User: The target is the toxin CcdB from Paracoccaceae: MSSQFDLYRDPQGGLLLVLQSDAVDTLDTRVFASVVPAGKGGISALDRLSVPLIFAEREYRVMLNLLGTARLGRMGERVGTYPHLRDQITRAFDLLYSGL

The starting binder is a nanobody: EVQLVESGGGLVQPGGSLRLSCAASGFTFRERFMYWVRQAPGKGLEWVSEIQHDGSYKKYPQSVRGRFTISRDNAKNTLYLQMNSLRPEDTAVYYCAKGRITSPSGTFDDDNIVRGQGTLVTVSS

Folding the sequences together gives this model.
Amino acid sequence: MSSQFDLYRDPQGGLLLVLQSDAVDTLDTRVFASVVPAGKGGISALDRLSVPLIFAEREYRVMLNLLGTARLGRMGERVGTYPHLRDQITRAFDLLYSGL
Amino acid sequence: EVQLVESGGGLVQPGGSLRLSCAASGFTFRERFMYWVRQAPGKGLEWVSEIQHDGSYKKYPQSVRGRFTISRDNAKNTLYLQMNSLRPEDTAVYYCAKGRITSPSGTFDDDNIVRGQGTLVTVSS
Repeated sequence: MSSQFDLYRDPQGGLLLVLQSDAVDTLDTRVFASVVPAGKGGISALDRLSVPLIFAEREYRVMLNLLGTARLGRMGERVGTYPHLRDQITRAFDLLYSGL
Repeated sequence: EVQLVESGGGLVQPGGSLRLSCAASGFTFRERFMYWVRQAPGKGLEWVSEIQHDGSYKKYPQSVRGRFTISRDNAKNTLYLQMNSLRPEDTAVYYCAKGRITSPSGTFDDDNIVRGQGTLVTVSS
């Protein structure tokens, strides 16, 4: 069973972080955020919608503006879990959804 | 080619300790969850422990929690299991494993794991 804040590598090599609460784990789909390498570039409003994440000694960003869904069998391999990011992710998601 | 080679098993009395090792090659070890699983005579595979790629997250079933410690050395591509306070019910072949947890329930899936040949641990008077 995938758990909230599990990190998956999909078959194409992309990284996906599960956002869906374990309270709704009976569904056969999962909501996730795309996780992308921390890139070069200017500071923007997207900094408040992204959360840093370290994987394999490299910095990535969890992009709360890049959400998706997939069926459980299409998510690929679990490669990490990041429950300590809950508060930061919740704040970014609240900003996205409610403006708070 | 993926290879996992377990070692460190043997005969030990109840209450004793053993340290298992697993040498890994043929994949990017430092990017993977790794697992210890075991198989007692006449039983299926039982999950014993898991550890995240950087060692910062570890999980154990209640049956071994507080007695077993998983660890890894990513510079040496090696996985370890320290087993303390061993009991007769810990008797099994122990395997180091890597795999995809792709079932809808997220449970361990025997058909999608890669494991070595195992190392026998016998706990007996």

Where does it sit?

Reply: It is modelled against the target's strand residues R9, F55 and E77 to T81, plus loop residues including M1, A56 and Y82. All structures and binding changes here are computed predictions, not measurements. Numbering runs sequentially along each chain rather than by an antibody scheme. Each trial edits the binder and is compared with the best design so far, called the reference.

User: What happens with E50N and T107S?

Reply: E50 in CDR2 forms a salt bridge with target R78, while T107 in CDR3 only grazes target M1. The predicted effect is negative, and the variant has no reliable pose. Neutral asparagine cannot keep the charge pairing, a plausible cause, although the two edits are not separated.

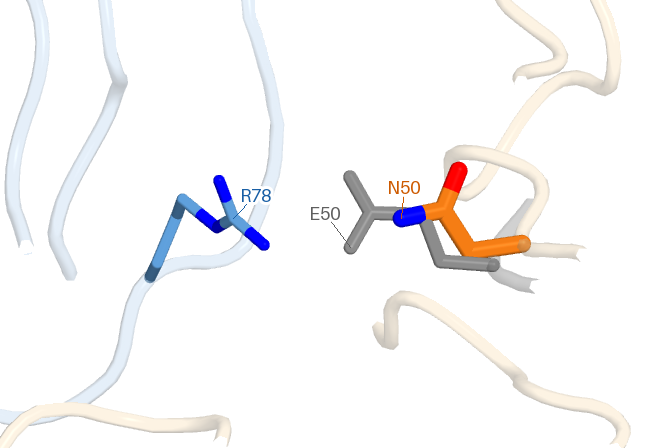
E50N beside target R78, with the old side chain gray, the new one orange and target residues blue. The close-ups each come from a single predicted structure, whose polar contacts are dashed; only those that persist from model to model count as bonds in the text.

User: What about E31T with I101V?

Reply: E31 in CDR1 makes a salt bridge with target R9 and rests against target F55 and A56. I101 in CDR3 brushes target M1, Y8, G76 and R78. This pair has a negative predicted effect, leaving the binder's placement uncertain. Threonine is shorter than glutamate and uncharged, so losing the bridge may be the cost.

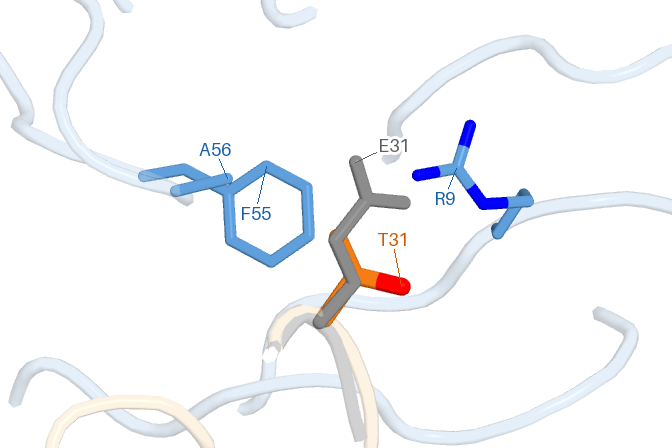
E31T with target R9, F55 and A56.

User: And Y35Q with G99Y?

Reply: Y35 in CDR1 hydrogen-bonds to target R78, and G99 in CDR3 has marginal contact with target E77. The prediction is negative, with no dependable pose to inspect. Glutamine may fall short of the arginine, or the new tyrosine may crowd the interface.

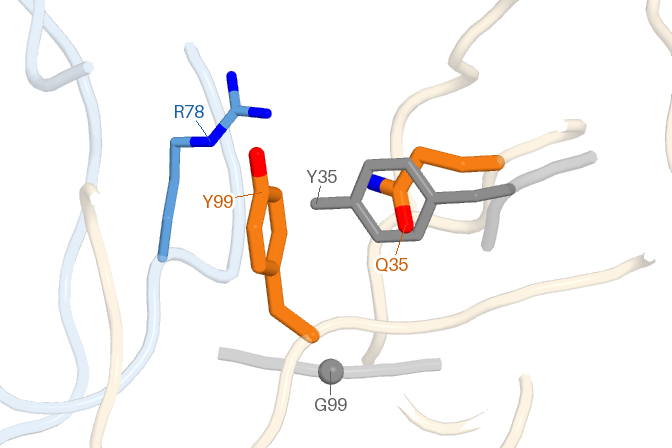
Y35Q and G99Y with target R78.

User: What does R100T do alone?

Reply: R100 in CDR3 skims target G76 and E77. The predicted effect is about neutral, so the starting design remains the reference. Threonine skims the same residues, suggesting that arginine's length and charge add little here.

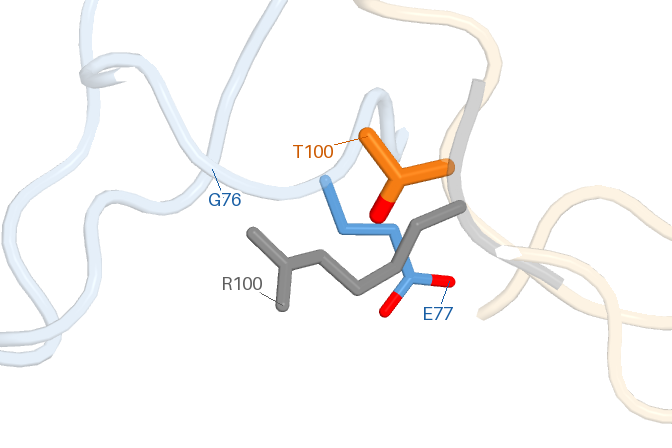
R100T near target G76 and E77.

User: How does E50K fare?

Reply: This reverses the charge that pairs with target R78. Its predicted effect is negative, and no trustworthy pose emerges. Lysine would probably repel the arginine. Together with the trial containing E50N, this single edit suggests that the position prefers an acid.

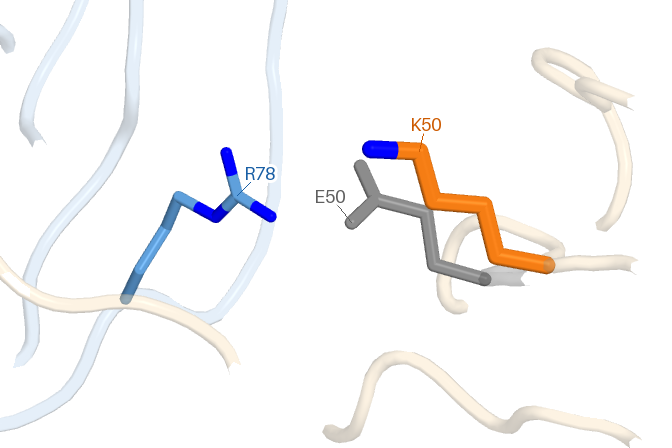
E50K beside target R78.

User: What about Q52E and G99P?

Reply: Q52 in CDR2 lies against target G80 and T81 and hydrogen-bonds to the latter's backbone, while G99 hardly reaches target E77. The predicted effect comes out negative, with the pose unresolved. Glutamate lacks glutamine's side-chain hydrogen-bond donor, and proline restricts the backbone, so either could be responsible.

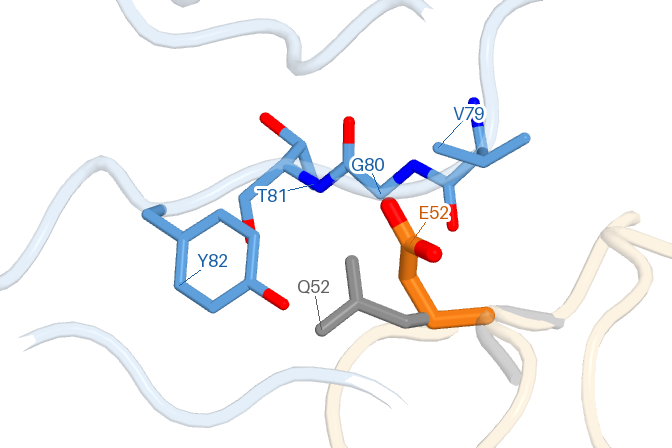
Q52E laid onto the earlier design's pose, with target V79, G80, T81 and Y82.

User: And G99N with I101G?

Reply: Both CDR3 residues make only faint contacts, G99 with target E77 and I101 with target M1, Y8, G76 and R78. Here the predicted effect is positive, and the variant becomes the reference. N99 and G101 merely graze target E77, but binder S105 gains a hydrogen bond to target R78. Moving the flexible glycine may let the loop settle differently, though neither edit can be credited alone.

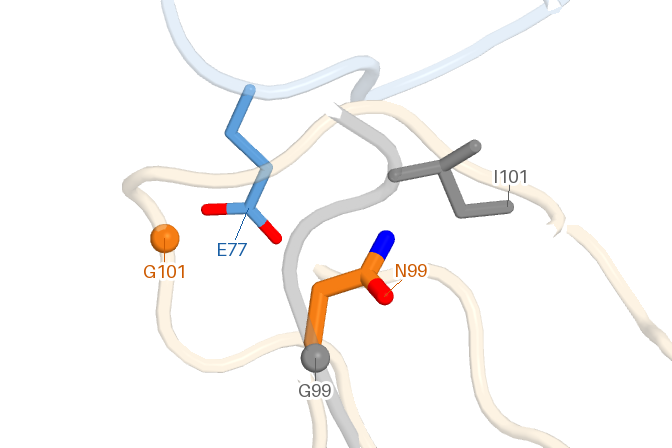
I101G and G99N near target E77, with the old binder laid onto the new pose.

User: What comes of R32H with Q52T?

Reply: R32 in CDR1 forms a salt bridge with target E77. Q52 still touches target G80 and T81 and bonds to the backbone there. The predicted effect is strongly negative, and the binder cannot be placed with confidence. Histidine would probably give up the bridge, and threonine may be too short for the backbone bond.

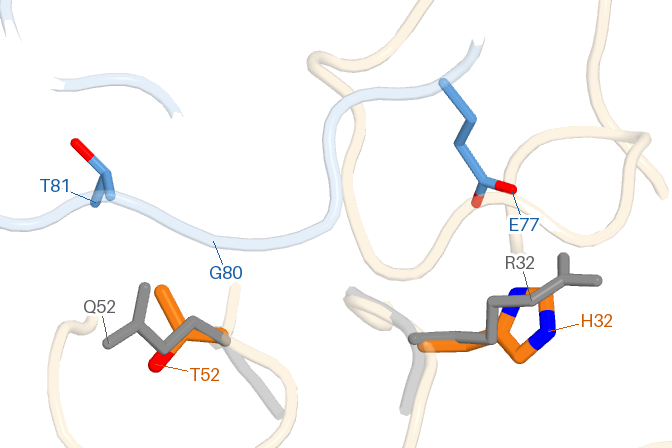
Q52T and R32H laid onto the earlier design's pose, with target E77, G80 and T81.

User: And R32H with G106E?

Reply: R32 pairs with target E77, while G106 in CDR3 has no consistent target contact in the reference. The pair's predicted effect is positive, so both edits are carried forward. H32 hydrogen-bonds to target E77, and E106 rests on target M1 and bonds to its backbone. Binder S105 loses its backbone bond to that methionine, and binder E31 loses its packing against target A56.

The new contacts may outweigh those losses. Since R32H is tolerated here, Q52T looks the likelier cause of the previous result.

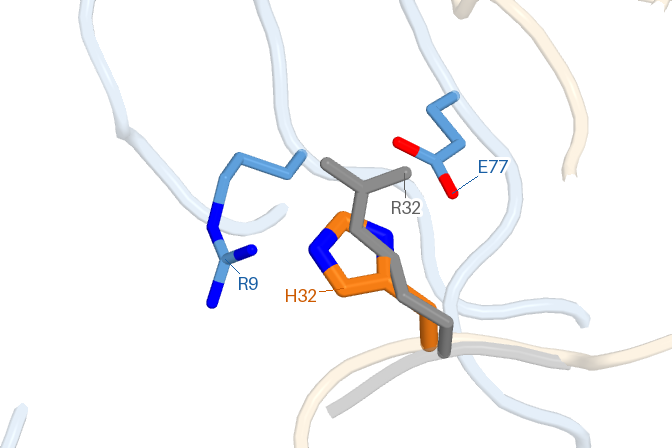
R32H with target R9 and E77.

User: What about E31T with F33N?

Reply: E31 pairs with target R9 and touches target F55. F33, also in CDR1, lies across target R78, V79 and G80. A large negative effect is predicted, without a credible pose. The edits remove both a charge and a broad aromatic surface, and both losses may matter.

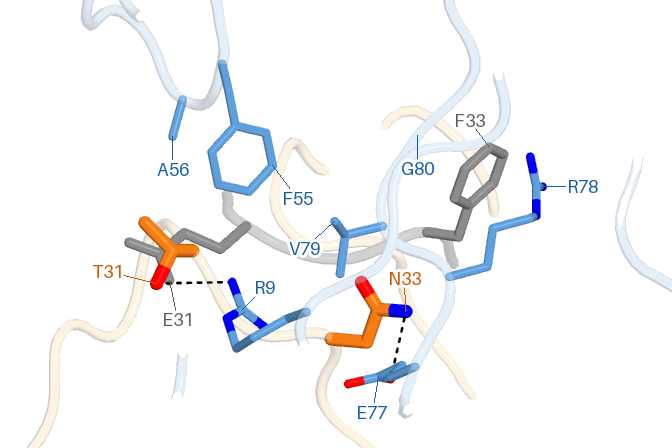
E31T and F33N with target R9, F55, A56 and E77 to G80.

User: What does Y57T do?

Reply: Y57 in CDR2 leans on target T81. The predicted effect of this one edit is strongly negative. The new contacts are too uncertain to describe, but a small threonine probably cannot cover the surface that tyrosine does.

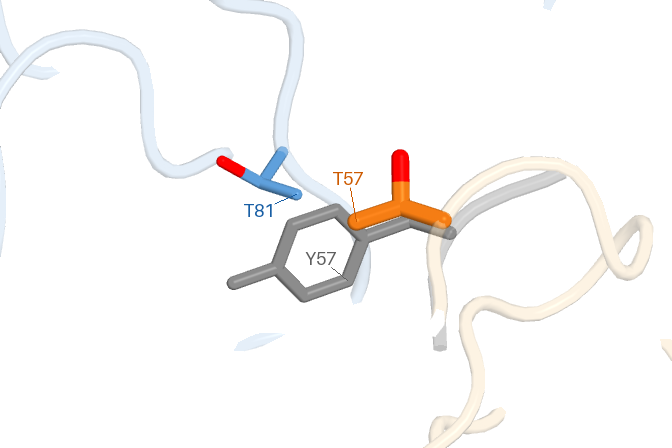
Y57T beside target T81.

User: How about R30I?

Reply: R30 in CDR1 only brushes target A56. The prediction is positive, and R30I joins the reference. I30 nestles against target A56 and E57. Binder H53 gains a hydrogen bond to the backbone of target A56, while binder Q52 loses its packing against target G80. A compact hydrophobic side chain appears to fit this target loop better than a long, flexible arginine.

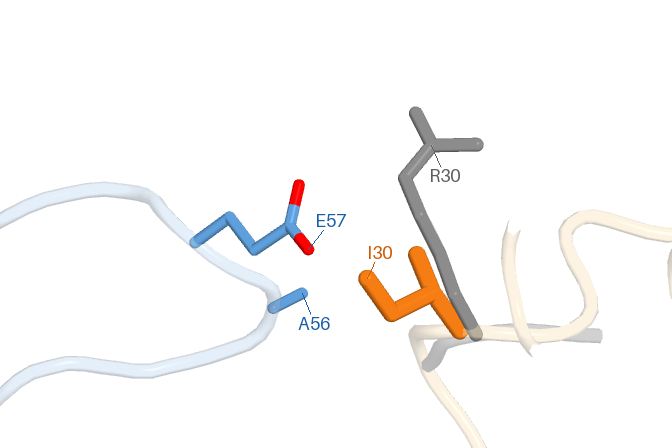
R30I with target A56 and E57.

User: What happens with Q52S and H53F?

Reply: Q52 bonds to the backbone of target T81. Its CDR2 neighbour H53 sits against target F55 and hydrogen-bonds to target Y82 and the backbone of target A56. Together the edits have a strongly negative predicted effect, and no clear pose is found. Phenylalanine keeps a ring but cannot make histidine's hydrogen bonds, and serine may not reach as far as glutamine.

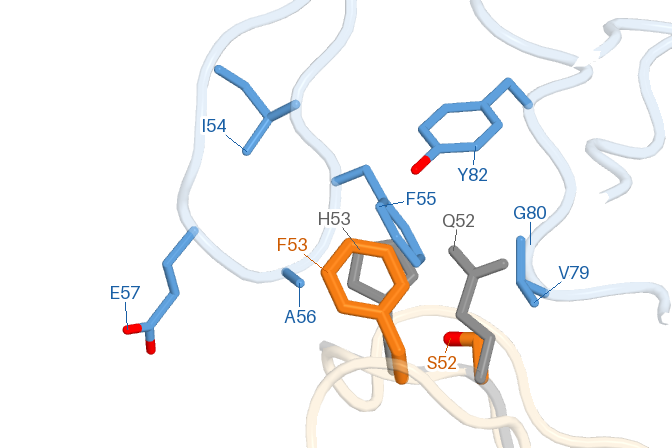
H53F and Q52S laid onto the earlier design's pose, with target I54 to E57, V79, G80 and Y82.

User: And Y57H with G101Y?

Reply: Y57 rests on target T81, and G101 lightly touches target E77. The predicted effect is negative by a wide margin. Yet H57 keeps its contact, and Y101 meets target P11 and G76. Binder F33 and Q52 also gain packing around target T81, while binder N99 loses the packing it has against target E77 in the reference. These contacts do not readily explain so large a decline.

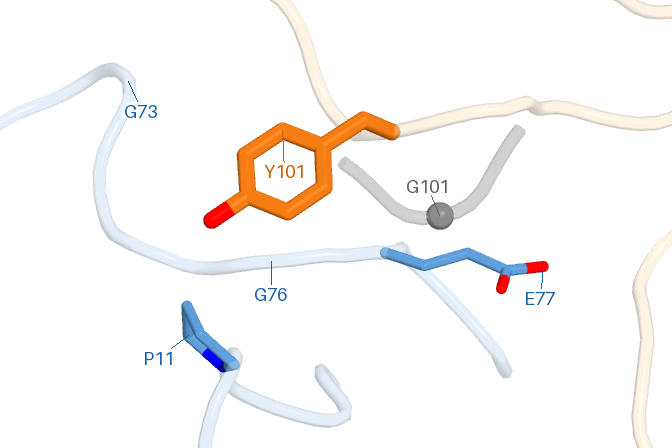
G101Y with target P11, G73, G76 and E77.

User: What does F33H do?

Reply: F33 covers target R78, V79 and G80. Replacing it has a large negative predicted effect. H33 scarcely touches those residues, although binder Q52 regains packing against target G80. This strand seems to favor a larger, nonpolar ring, which also fits the trial containing F33N.

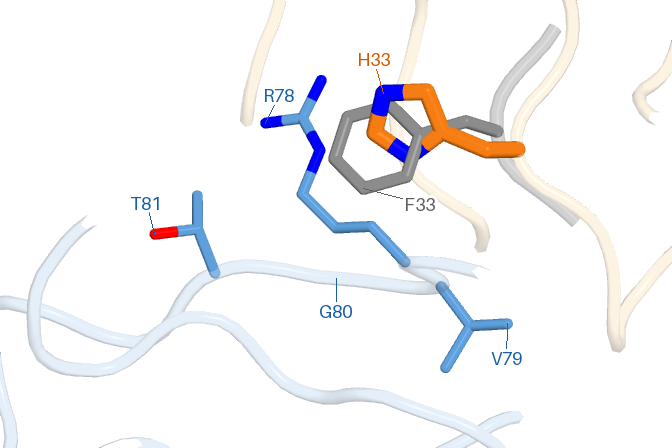
F33H with target R78, V79, G80 and T81.

User: How does Y57W fare?

Reply: This enlarges the ring that lies on target T81. The predicted effect is negative, though less so than for Y57T. W57 still lies on the same residue, so the contacts give no clear reason. With smaller and larger replacements both falling short, tyrosine's particular shape or hydroxyl may matter.

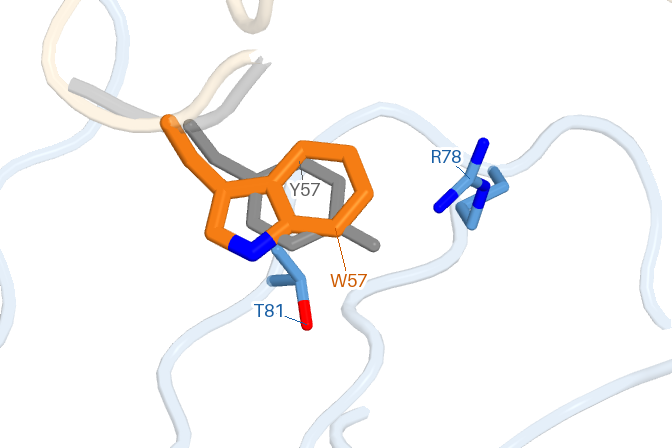
Y57W with target R78 and T81.

User: Which design is best overall?

Reply: It is the reference carrying R30I, R32H, G99N, I101G and G106E: EVQLVESGGGLVQPGGSLRLSCAASGFTFIEHFMYWVRQAPGKGLEWVSEIQHDGSYKKYPQSVRGRFTISRDNAKNTLYLQMNSLRPEDTAVYYCAKNRGTSPSETFDDDNIVRGQGTLVTVSS

Relative to the start, the combined predicted effect is strongly positive, with moderate confidence in the modelled interface.

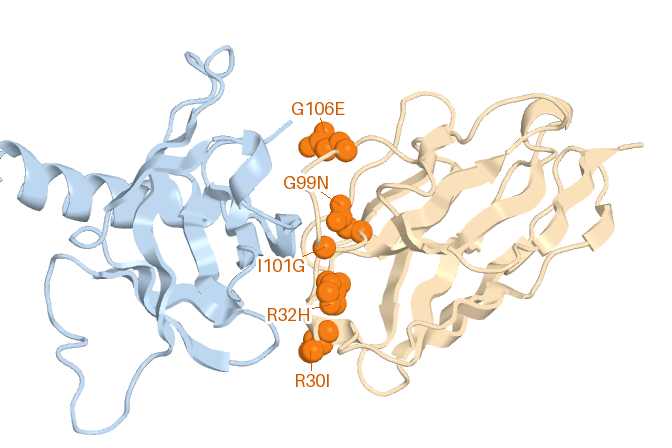
The final complex, with the target pale blue, the binder pale orange and side chains that differ from the start as orange spheres.

User: What does this target want from a binder?

Reply: The predictions favor aromatic cover along the target strand from R78 to T81, specifically binder F33 and Y57. They also favor acids at binder positions 31 and 50, facing target R9 and R78, and a compact hydrophobic residue at binder position 30, against target A56 and E57.

Hydrogen bonds complete the modelled interface: binder Q52 to the target T81 backbone, binder H53 to target A56 and Y82, binder H32 to target E77, and binder E106 to target M1. In CDR3, N99 with G101 is favored. These preferences, like that for binder E31, rest on paired edits and are less certain.

The predictions argue against removing or reversing the acids that face the target's arginines, replacing binder F33 or Y57 even with the other rings tried, and shortening binder Q52 or stripping the hydrogen-bonding groups from CDR2.